A glutamate, flanked on its strand by hydrophobic residues, marked the middle of the binding site on this bacterial GIY-YIG domain-containing protein. The binder was an antibody Fv, numbered here sequentially along each chain. All structures and binding changes were computed, not measured in the lab.

Target sequence: MVWSLYILRCGDGTLYTGVATDVARRLGEHQAQGPKAAKYVRGRAPLELVHTREVGTRSEALKEEWRIKRLSRAQKEALLLV

Starting design: VH: EVQLQQSGGELAKPGASVKMSCKSSGYMGLGVTIHWAKQAAGAGLEWIGYINPLVGQPAYNAAFKGKATLAADKSSSTAYMAAAALTSEDSAVYYCARNKYGLLVYWGQGTTLTVSS VL: DVLMTQAPLTLPVSLGDQASISCRSSQAVNFGGGNNYLEWYLQKPGQSPALLIYKASNRFSGVPDRFSGSGSGTDFTLKISRVEAEDLGVYYCFQHLYFPKTFGGGTKLEIK

A model of the two together, with the target as the first chain:
Amino acid sequence: MVWSLYILRCGDGTLYTGVATDVARRLGEHQAQGPKAAKYVRGRAPLELVHTREVGTRSEALKEEWRIKRLSRAQKEALLLV
Amino acid sequence: EVQLQQSGGELAKPGASVKMSCKSSGYMGLGVTIHWAKQAAGAGLEWIGYINPLVGQPAYNAAFKGKATLAADKSSSTAYMAAAALTSEDSAVYYCARNKYGLLVYWGQGTTLTVSS
Amino acid sequence: DVLMTQAPLTLPVSLGDQASISCRSSQAVNFGGGNNYLEWYLQKPGQSPALLIYKASNRFSGVPDRFSGSGSGTDFTLKISRVEAEDLGVYYCFQHLYFPKTFGGGTKLEIK
Repeated sequence: MVWSLYILRCGDGTLYTGVATDVARRLGEHQAQGPKAAKYVRGRAPLELVHTREVGTRSEALKEEWRIKRLSRAQKEALLLV
Repeated sequence: EVQLQQSGGELAKPGASVKMSCKSSGYMGLGVTIHWAKQAAGAGLEWIGYINPLVGQPAYNAAFKGKATLAADKSSSTAYMAAAALTSEDSAVYYCARNKYGLLVYWGQGTTLTVSS
Repeated sequence: DVLMTQAPLTLPVSLGDQASISCRSSQAVNFGGGNNYLEWYLQKPGQSPALLIYKASNRFSGVPDRFSGSGSGTDFTLKISRVEAEDLGVYYCFQHLYFPKTFGGGTKLEIK
């Protein structure tokens, strides 16, 4: 089972980082704004997917998520370059 | 090369409804969004909203909420915009645009809607 | 909503002139001092908008180097060093950091 990292831009301009095995399903859960949505993104719709990549195991993905969450805004934006 | 083909122009009476389409070529990845913009005659561009065809939930500029309805059919790579209760103020060219990494790079040719007075 | 104000509304020029177009946002479009979520589009007569500049200062693929963008935060400028006939049309700035995404009112570049 492969875990992916993803980054959403929220309606207030902030960035949210998460991990999932199915990013499409997870994005749908966040966008529905119900109990399956992460607390941070509730009230910050709409959500735009701005980055995603496969990472690997759950443990590897959680480590990467933690690293990404500590980055500055400018560093996160560098990940969004084409 | 991604290309967007929009449906033909529409002539409508006040109070009617219209549905226009925007067909995208090329691969439709998860991050793809189709955006819509209005340009009334002699006026500037106004952003309406977007839809992610693979996710299906649209987002709207509040100014168009209740006027415009966005939908998508991922199997045909086609996005739709419907508008109801038409008035002469809805007369405009409507563009669709597809993002590339968050930038509106690909634009359709526009669909002209004329609502008779 | 973030209001995008362009000046001038109409910019008459002679071919070969330098042109300068201003765009001001009611709110900074560079979160935390990072990238500016500000694009410039050109809509030539009878055509769809086309991307010219992204992130305030980067020329999109195929855009001639006579186009340059500058500015940060709330104050942005598009310059054309030597206007050519193919540059005529309406220029729009566009912010997409905040929802709803918003265009400026446009600047029409036309021949004197």

At the outset, light Lys101 formed a salt bridge with that glutamate, target Glu48. Light CDR3 lay along the target's Gly11 to Gly13 loop, and light Tyr37 hydrogen-bonded to target Arg73 and Glu77. This design served as the first lead.

The mutant with heavy tyrosine 101 to lysine and light phenylalanine 31 to methionine was predicted to bind more tightly than the starting design. Heavy Lys101 only grazed target Val82, where the tyrosine had packed, while light Met31 kept the contacts with target Gly13, Thr14 and Arg73. Heavy Tyr50 gained packing against target Glu48. Neither substitution could be credited alone, and both passed into the current lead.

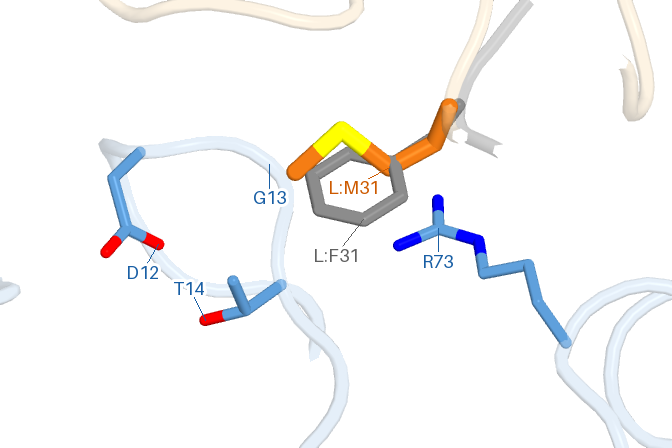
Light phenylalanine 31 to methionine near target Gly13, Thr14 and Arg73, with the old side chain gray, the new one orange and the target blue. Each close-up shows one of several predicted models, with close polar atoms joined by dashes; the description keeps to bonds found in a majority of the models.

Predicted affinity after light leucine 97 to tyrosine and light tyrosine 98 to phenylalanine stood far below that of the current lead. Light Phe98 still touched target Asp12, and light Tyr97 added a hydrogen bond to target Arg73. However, light Met31 lost target Gly13 and Thr14, suggesting that the larger ring at 97 crowded its neighbour.

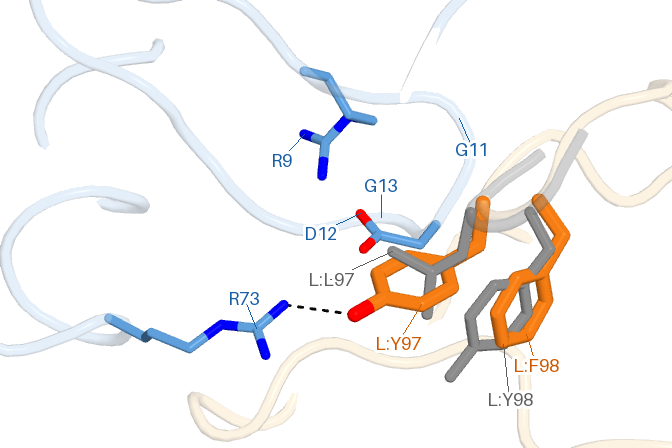
Light leucine 97 to tyrosine and tyrosine 98 to phenylalanine near target Asp12, Gly13 and Arg73.

The binder bearing light tyrosine 98 to aspartate and light phenylalanine 99 to serine was modelled to engage the target less tightly than the current lead. Light Ser99 kept the backbone hydrogen bond to target Gly11, but light Asp98 hardly reached target Asp12. Like charges and smaller side chains may both have mattered.

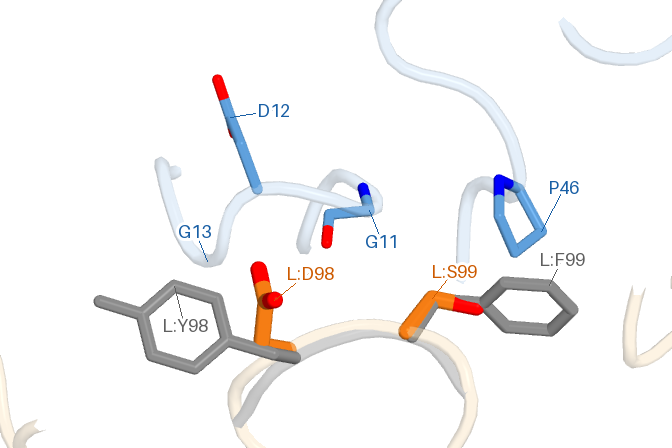
Light tyrosine 98 to aspartate and phenylalanine 99 to serine near target Gly11, Asp12 and Pro46.

The mutant with heavy valine 55 to isoleucine and light leucine 97 to arginine was predicted to bind far less tightly than the current lead. The old residues had packed against target Leu27 and Gly13, respectively. The mutant could not be placed reliably, so no new contacts explained the loss, though an arginine near target Arg9 and Arg73 risked repulsion.

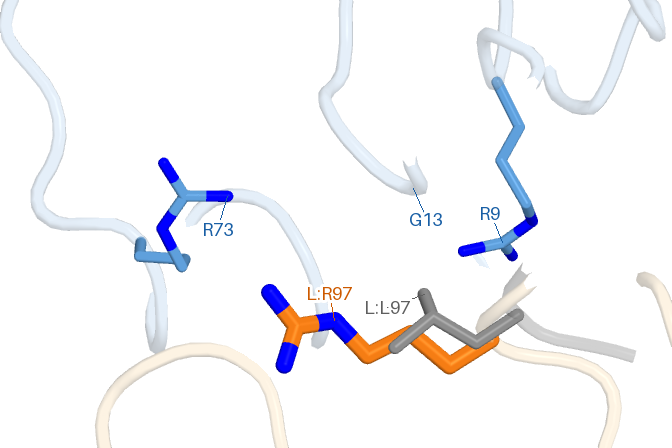
Light leucine 97 to arginine near target Arg9, Gly13 and Arg73.

Computed affinity after light tyrosine 98 to glutamate and light phenylalanine 99 to asparagine fell far below the current lead's. Light Glu98 set a negative charge against target Asp12, while light Asn99 kept its backbone bond to target Gly11 but stopped packing there. Trading both rings for polar groups again appeared costly.

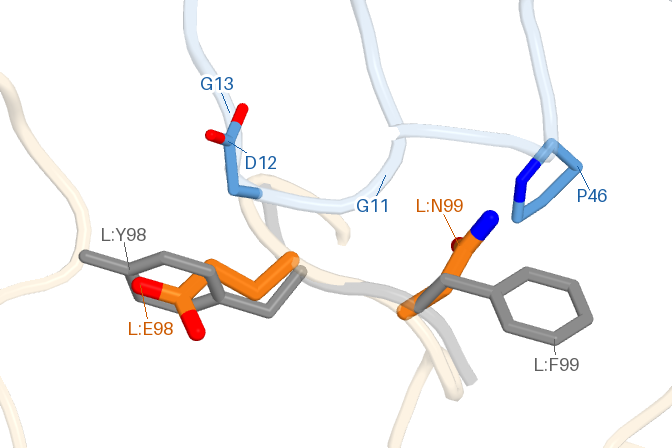
Light tyrosine 98 to glutamate and phenylalanine 99 to asparagine near target Gly11, Asp12 and Pro46.

The binder bearing heavy histidine 35 to aspartate and light methionine 31 to tryptophan was expected to hold the target less tightly than the current lead. Light Trp31 reached the same partners as methionine. Heavy Asp35 lost the histidine's faint contact with target Glu48, and heavy Tyr50 also left that glutamate. An acid was plausibly unwelcome so near another.

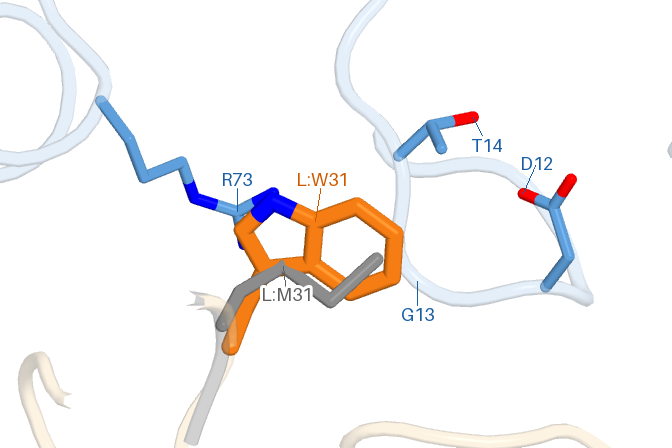
Light methionine 31 to tryptophan near target Gly13, Thr14 and Arg73.

The mutant with light methionine 31 to glutamate and light tyrosine 98 to isoleucine was predicted to bind about as tightly as the current lead. Light Glu31 exchanged packing on target Gly13 and Thr14 for a salt bridge to Arg73, which lost its hydrogen bond from light Tyr37. Light Ile98 still packed on target Asp12. Gains and losses seemed to cancel, and the lead was unchanged.

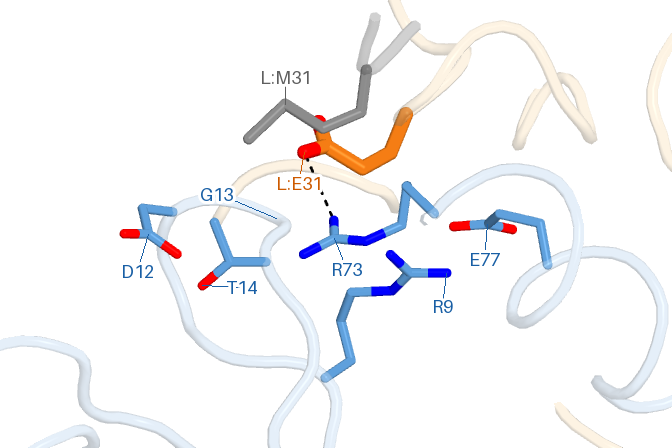
Light methionine 31 to glutamate near target Gly13, Thr14 and Arg73.

Modelled affinity after light tyrosine 37 to glutamine and light phenylalanine 99 to methionine stood far below that of the current lead. Light Met99 preserved the contacts with target Gly11 and Pro46. The shorter light Gln37, however, lost the hydrogen bonds to target Arg73 and Glu77 and most of the ring's packing, making it the likelier cause.

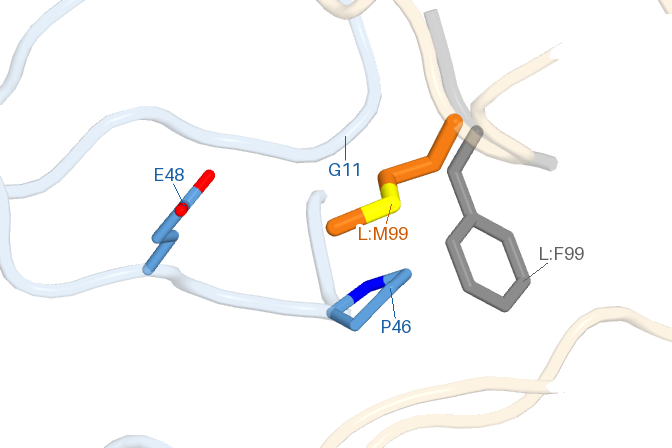
Light phenylalanine 99 to methionine near target Gly11, Pro46 and Glu48.

The binder bearing heavy histidine 35 to arginine and light glycine 34 to histidine was predicted to engage the target far less tightly than the current lead. Heavy Arg35 formed a salt bridge with target Glu48, but heavy Tyr50 lost its packing there. Light His34, like the glycine, made no lasting contact. These changes did not fully explain so large a drop.

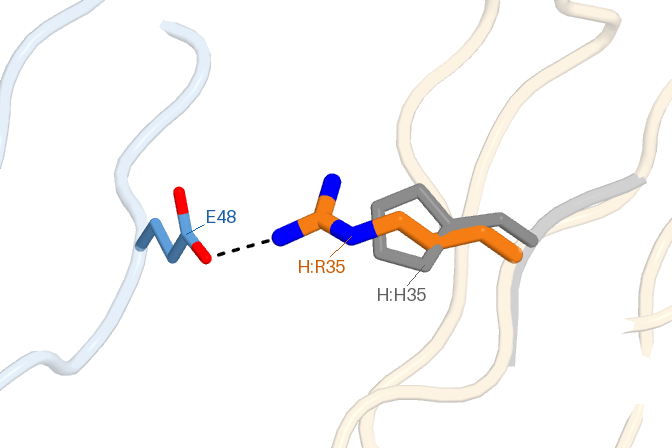
Heavy histidine 35 to arginine near target Glu48.

The mutant with heavy glycine 31 to leucine and heavy threonine 33 to lysine was computed to bind more tightly than the current lead. Both CDR1 positions had been nearly idle. Heavy Leu31 now lay along the target strand from Leu49 to Thr52, while heavy Lys33 made a salt bridge with target Glu48 and a hydrogen bond to the Leu49 backbone. Together these apparently outweighed the loss of heavy Tyr50's bond to the target Leu47 backbone. This mutant became the current lead.

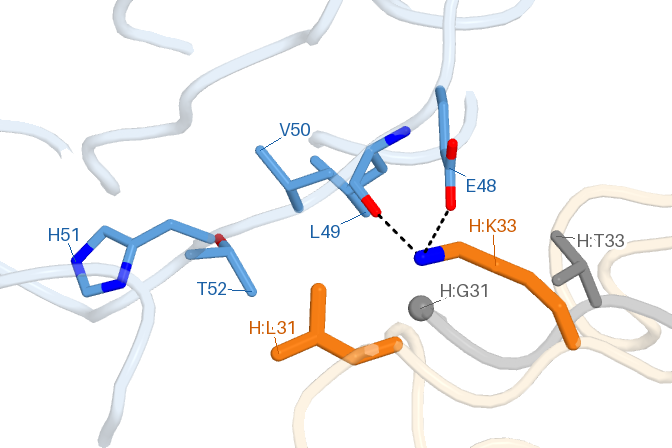
Heavy glycine 31 to leucine and threonine 33 to lysine beside target Glu48 through Thr52.

Predicted affinity after heavy tyrosine 50 to asparagine and heavy leucine 54 to isoleucine stood roughly level with the current lead's. Heavy Asn50 gave up most of the packing on target Glu48, and heavy Ile54, like the leucine, merely brushed target Ala24. The ring seemed dispensable in this setting, but neither substitution was kept.

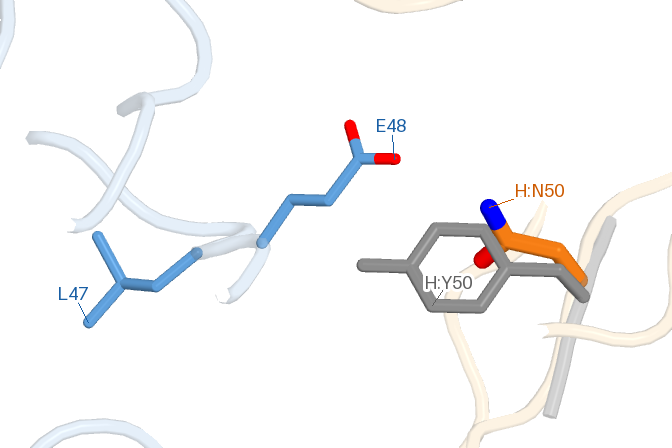
Heavy tyrosine 50 to asparagine near target Leu47 and Glu48.

The binder bearing light glycine 34 to arginine and light phenylalanine 99 to tyrosine was modelled to engage the target less tightly than the current lead. Light Tyr99 added a hydrogen bond to target Glu48, but light Arg34 found no stable partner, and light Asn35 lost its backbone bond to target Glu77. With both replacements at 34 faring poorly, this loop may have needed glycine's flexibility.

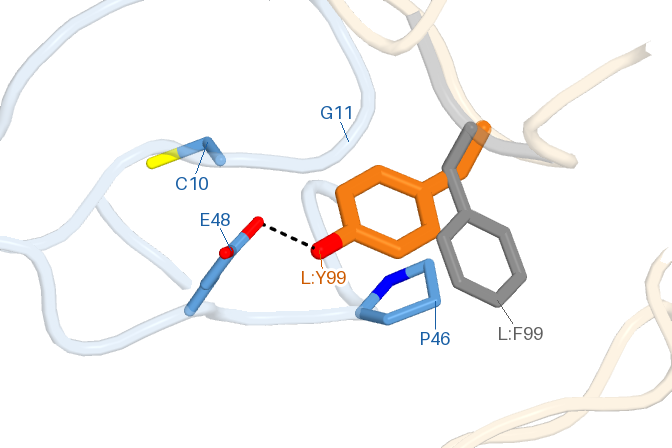
Light phenylalanine 99 to tyrosine near target Gly11, Pro46 and Glu48.

The mutant with heavy valine 55 to isoleucine and heavy glycine 102 to leucine was predicted to bind more tightly than the current lead, and replaced it. Heavy Ile55 kept valine's contacts with target Ala24 and Leu27. Heavy Leu102 reached target Val50, Leu80 and Leu81, a hydrophobic patch the glycine had left uncovered, and light His96 gained hydrogen bonds to target Arg9. The new burial probably drove the gain. Tolerance of isoleucine here also implicated light Arg97 in the earlier loss.

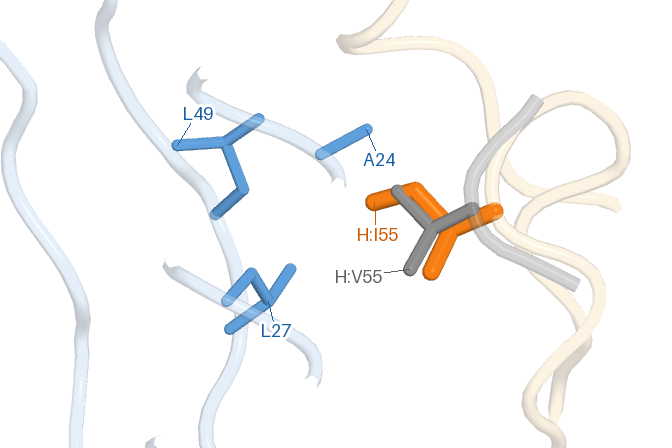
Heavy valine 55 to isoleucine near target Ala24, Leu27 and Leu49.

Expected affinity after heavy leucine 102 to tyrosine and light lysine 55 to tyrosine stood below that of the current lead. Light Tyr55 packed on target Leu81, as the lysine had. Heavy Tyr102 hydrogen-bonded to the backbone of target Val50 and Leu80 but lost Leu81, while light Asn35 and His96 each lost a hydrogen bond. The patch seemed better suited to leucine.

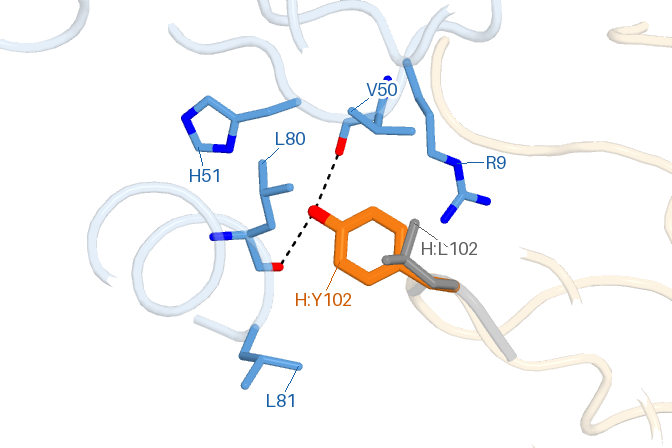
Heavy leucine 102 to tyrosine near target Val50, Leu80 and Leu81.

The binder bearing heavy glutamine 57 to tyrosine and light asparagine 35 to arginine was predicted to engage the target less tightly than the current lead. Heavy Tyr57 simply kept the contact with target Gln31. Light Arg35 lost asparagine's hydrogen bond to target Glu77 without forming a salt bridge, and light Tyr37 lost its bond to target Arg73. The longer side chain probably disturbed this polar network.

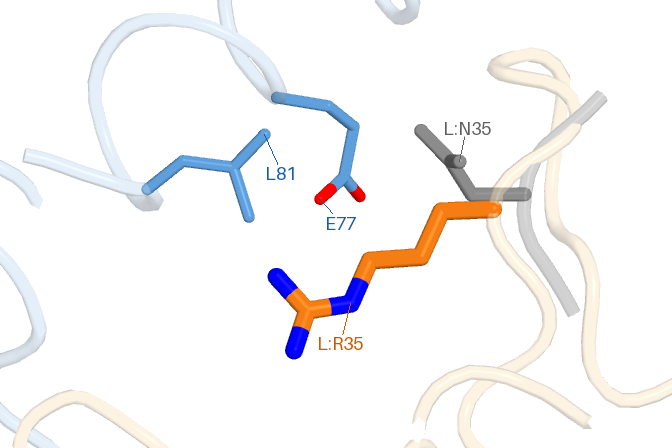
Light asparagine 35 to arginine near target Glu77 and Leu81.

The best design therefore carried heavy Leu31, Lys33, Ile55, Lys101 and Leu102 with light Met31. It was predicted to bind far more tightly than the start, through a confidently modelled interface.

Final design: VH: EVQLQQSGGELAKPGASVKMSCKSSGYMGLLVKIHWAKQAAGAGLEWIGYINPLIGQPAYNAAFKGKATLAADKSSSTAYMAAAALTSEDSAVYYCARNKKLLLVYWGQGTTLTVSS VL: DVLMTQAPLTLPVSLGDQASISCRSSQAVNMGGGNNYLEWYLQKPGQSPALLIYKASNRFSGVPDRFSGSGSGTDFTLKISRVEAEDLGVYYCFQHLYFPKTFGGGTKLEIK

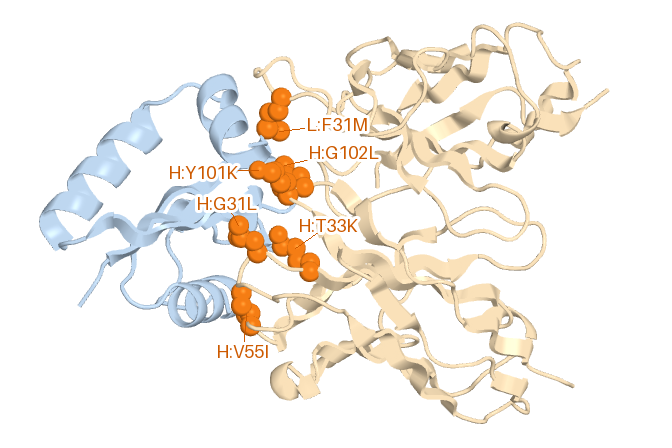
The final complex, with the target pale blue, the binder pale orange and side chains differing from the start as orange spheres.

Bearing in mind that substitutions came in pairs, the predictions favored aliphatic side chains at heavy 31 on the target's Leu49 to Thr52 strand, heavy 102 on target Val50, Leu80 and Leu81, and heavy 55 on target Ala24 and Leu27. They favored lysines at heavy 33 and light 101 for target Glu48, and light Asn35 and Tyr37 for hydrogen bonding to the target's Arg73 and Glu77 helix. Along the target's Gly11 to Gly13 loop, they favored light Leu97, a large uncharged residue at light 98, and light Phe99. They weighed against acids facing target Asp12, larger residues at light 97, and replacing light Gly34 or heavy His35. An extra hydrogen bond or salt bridge was no assurance of a predicted gain when neighbouring contacts were lost.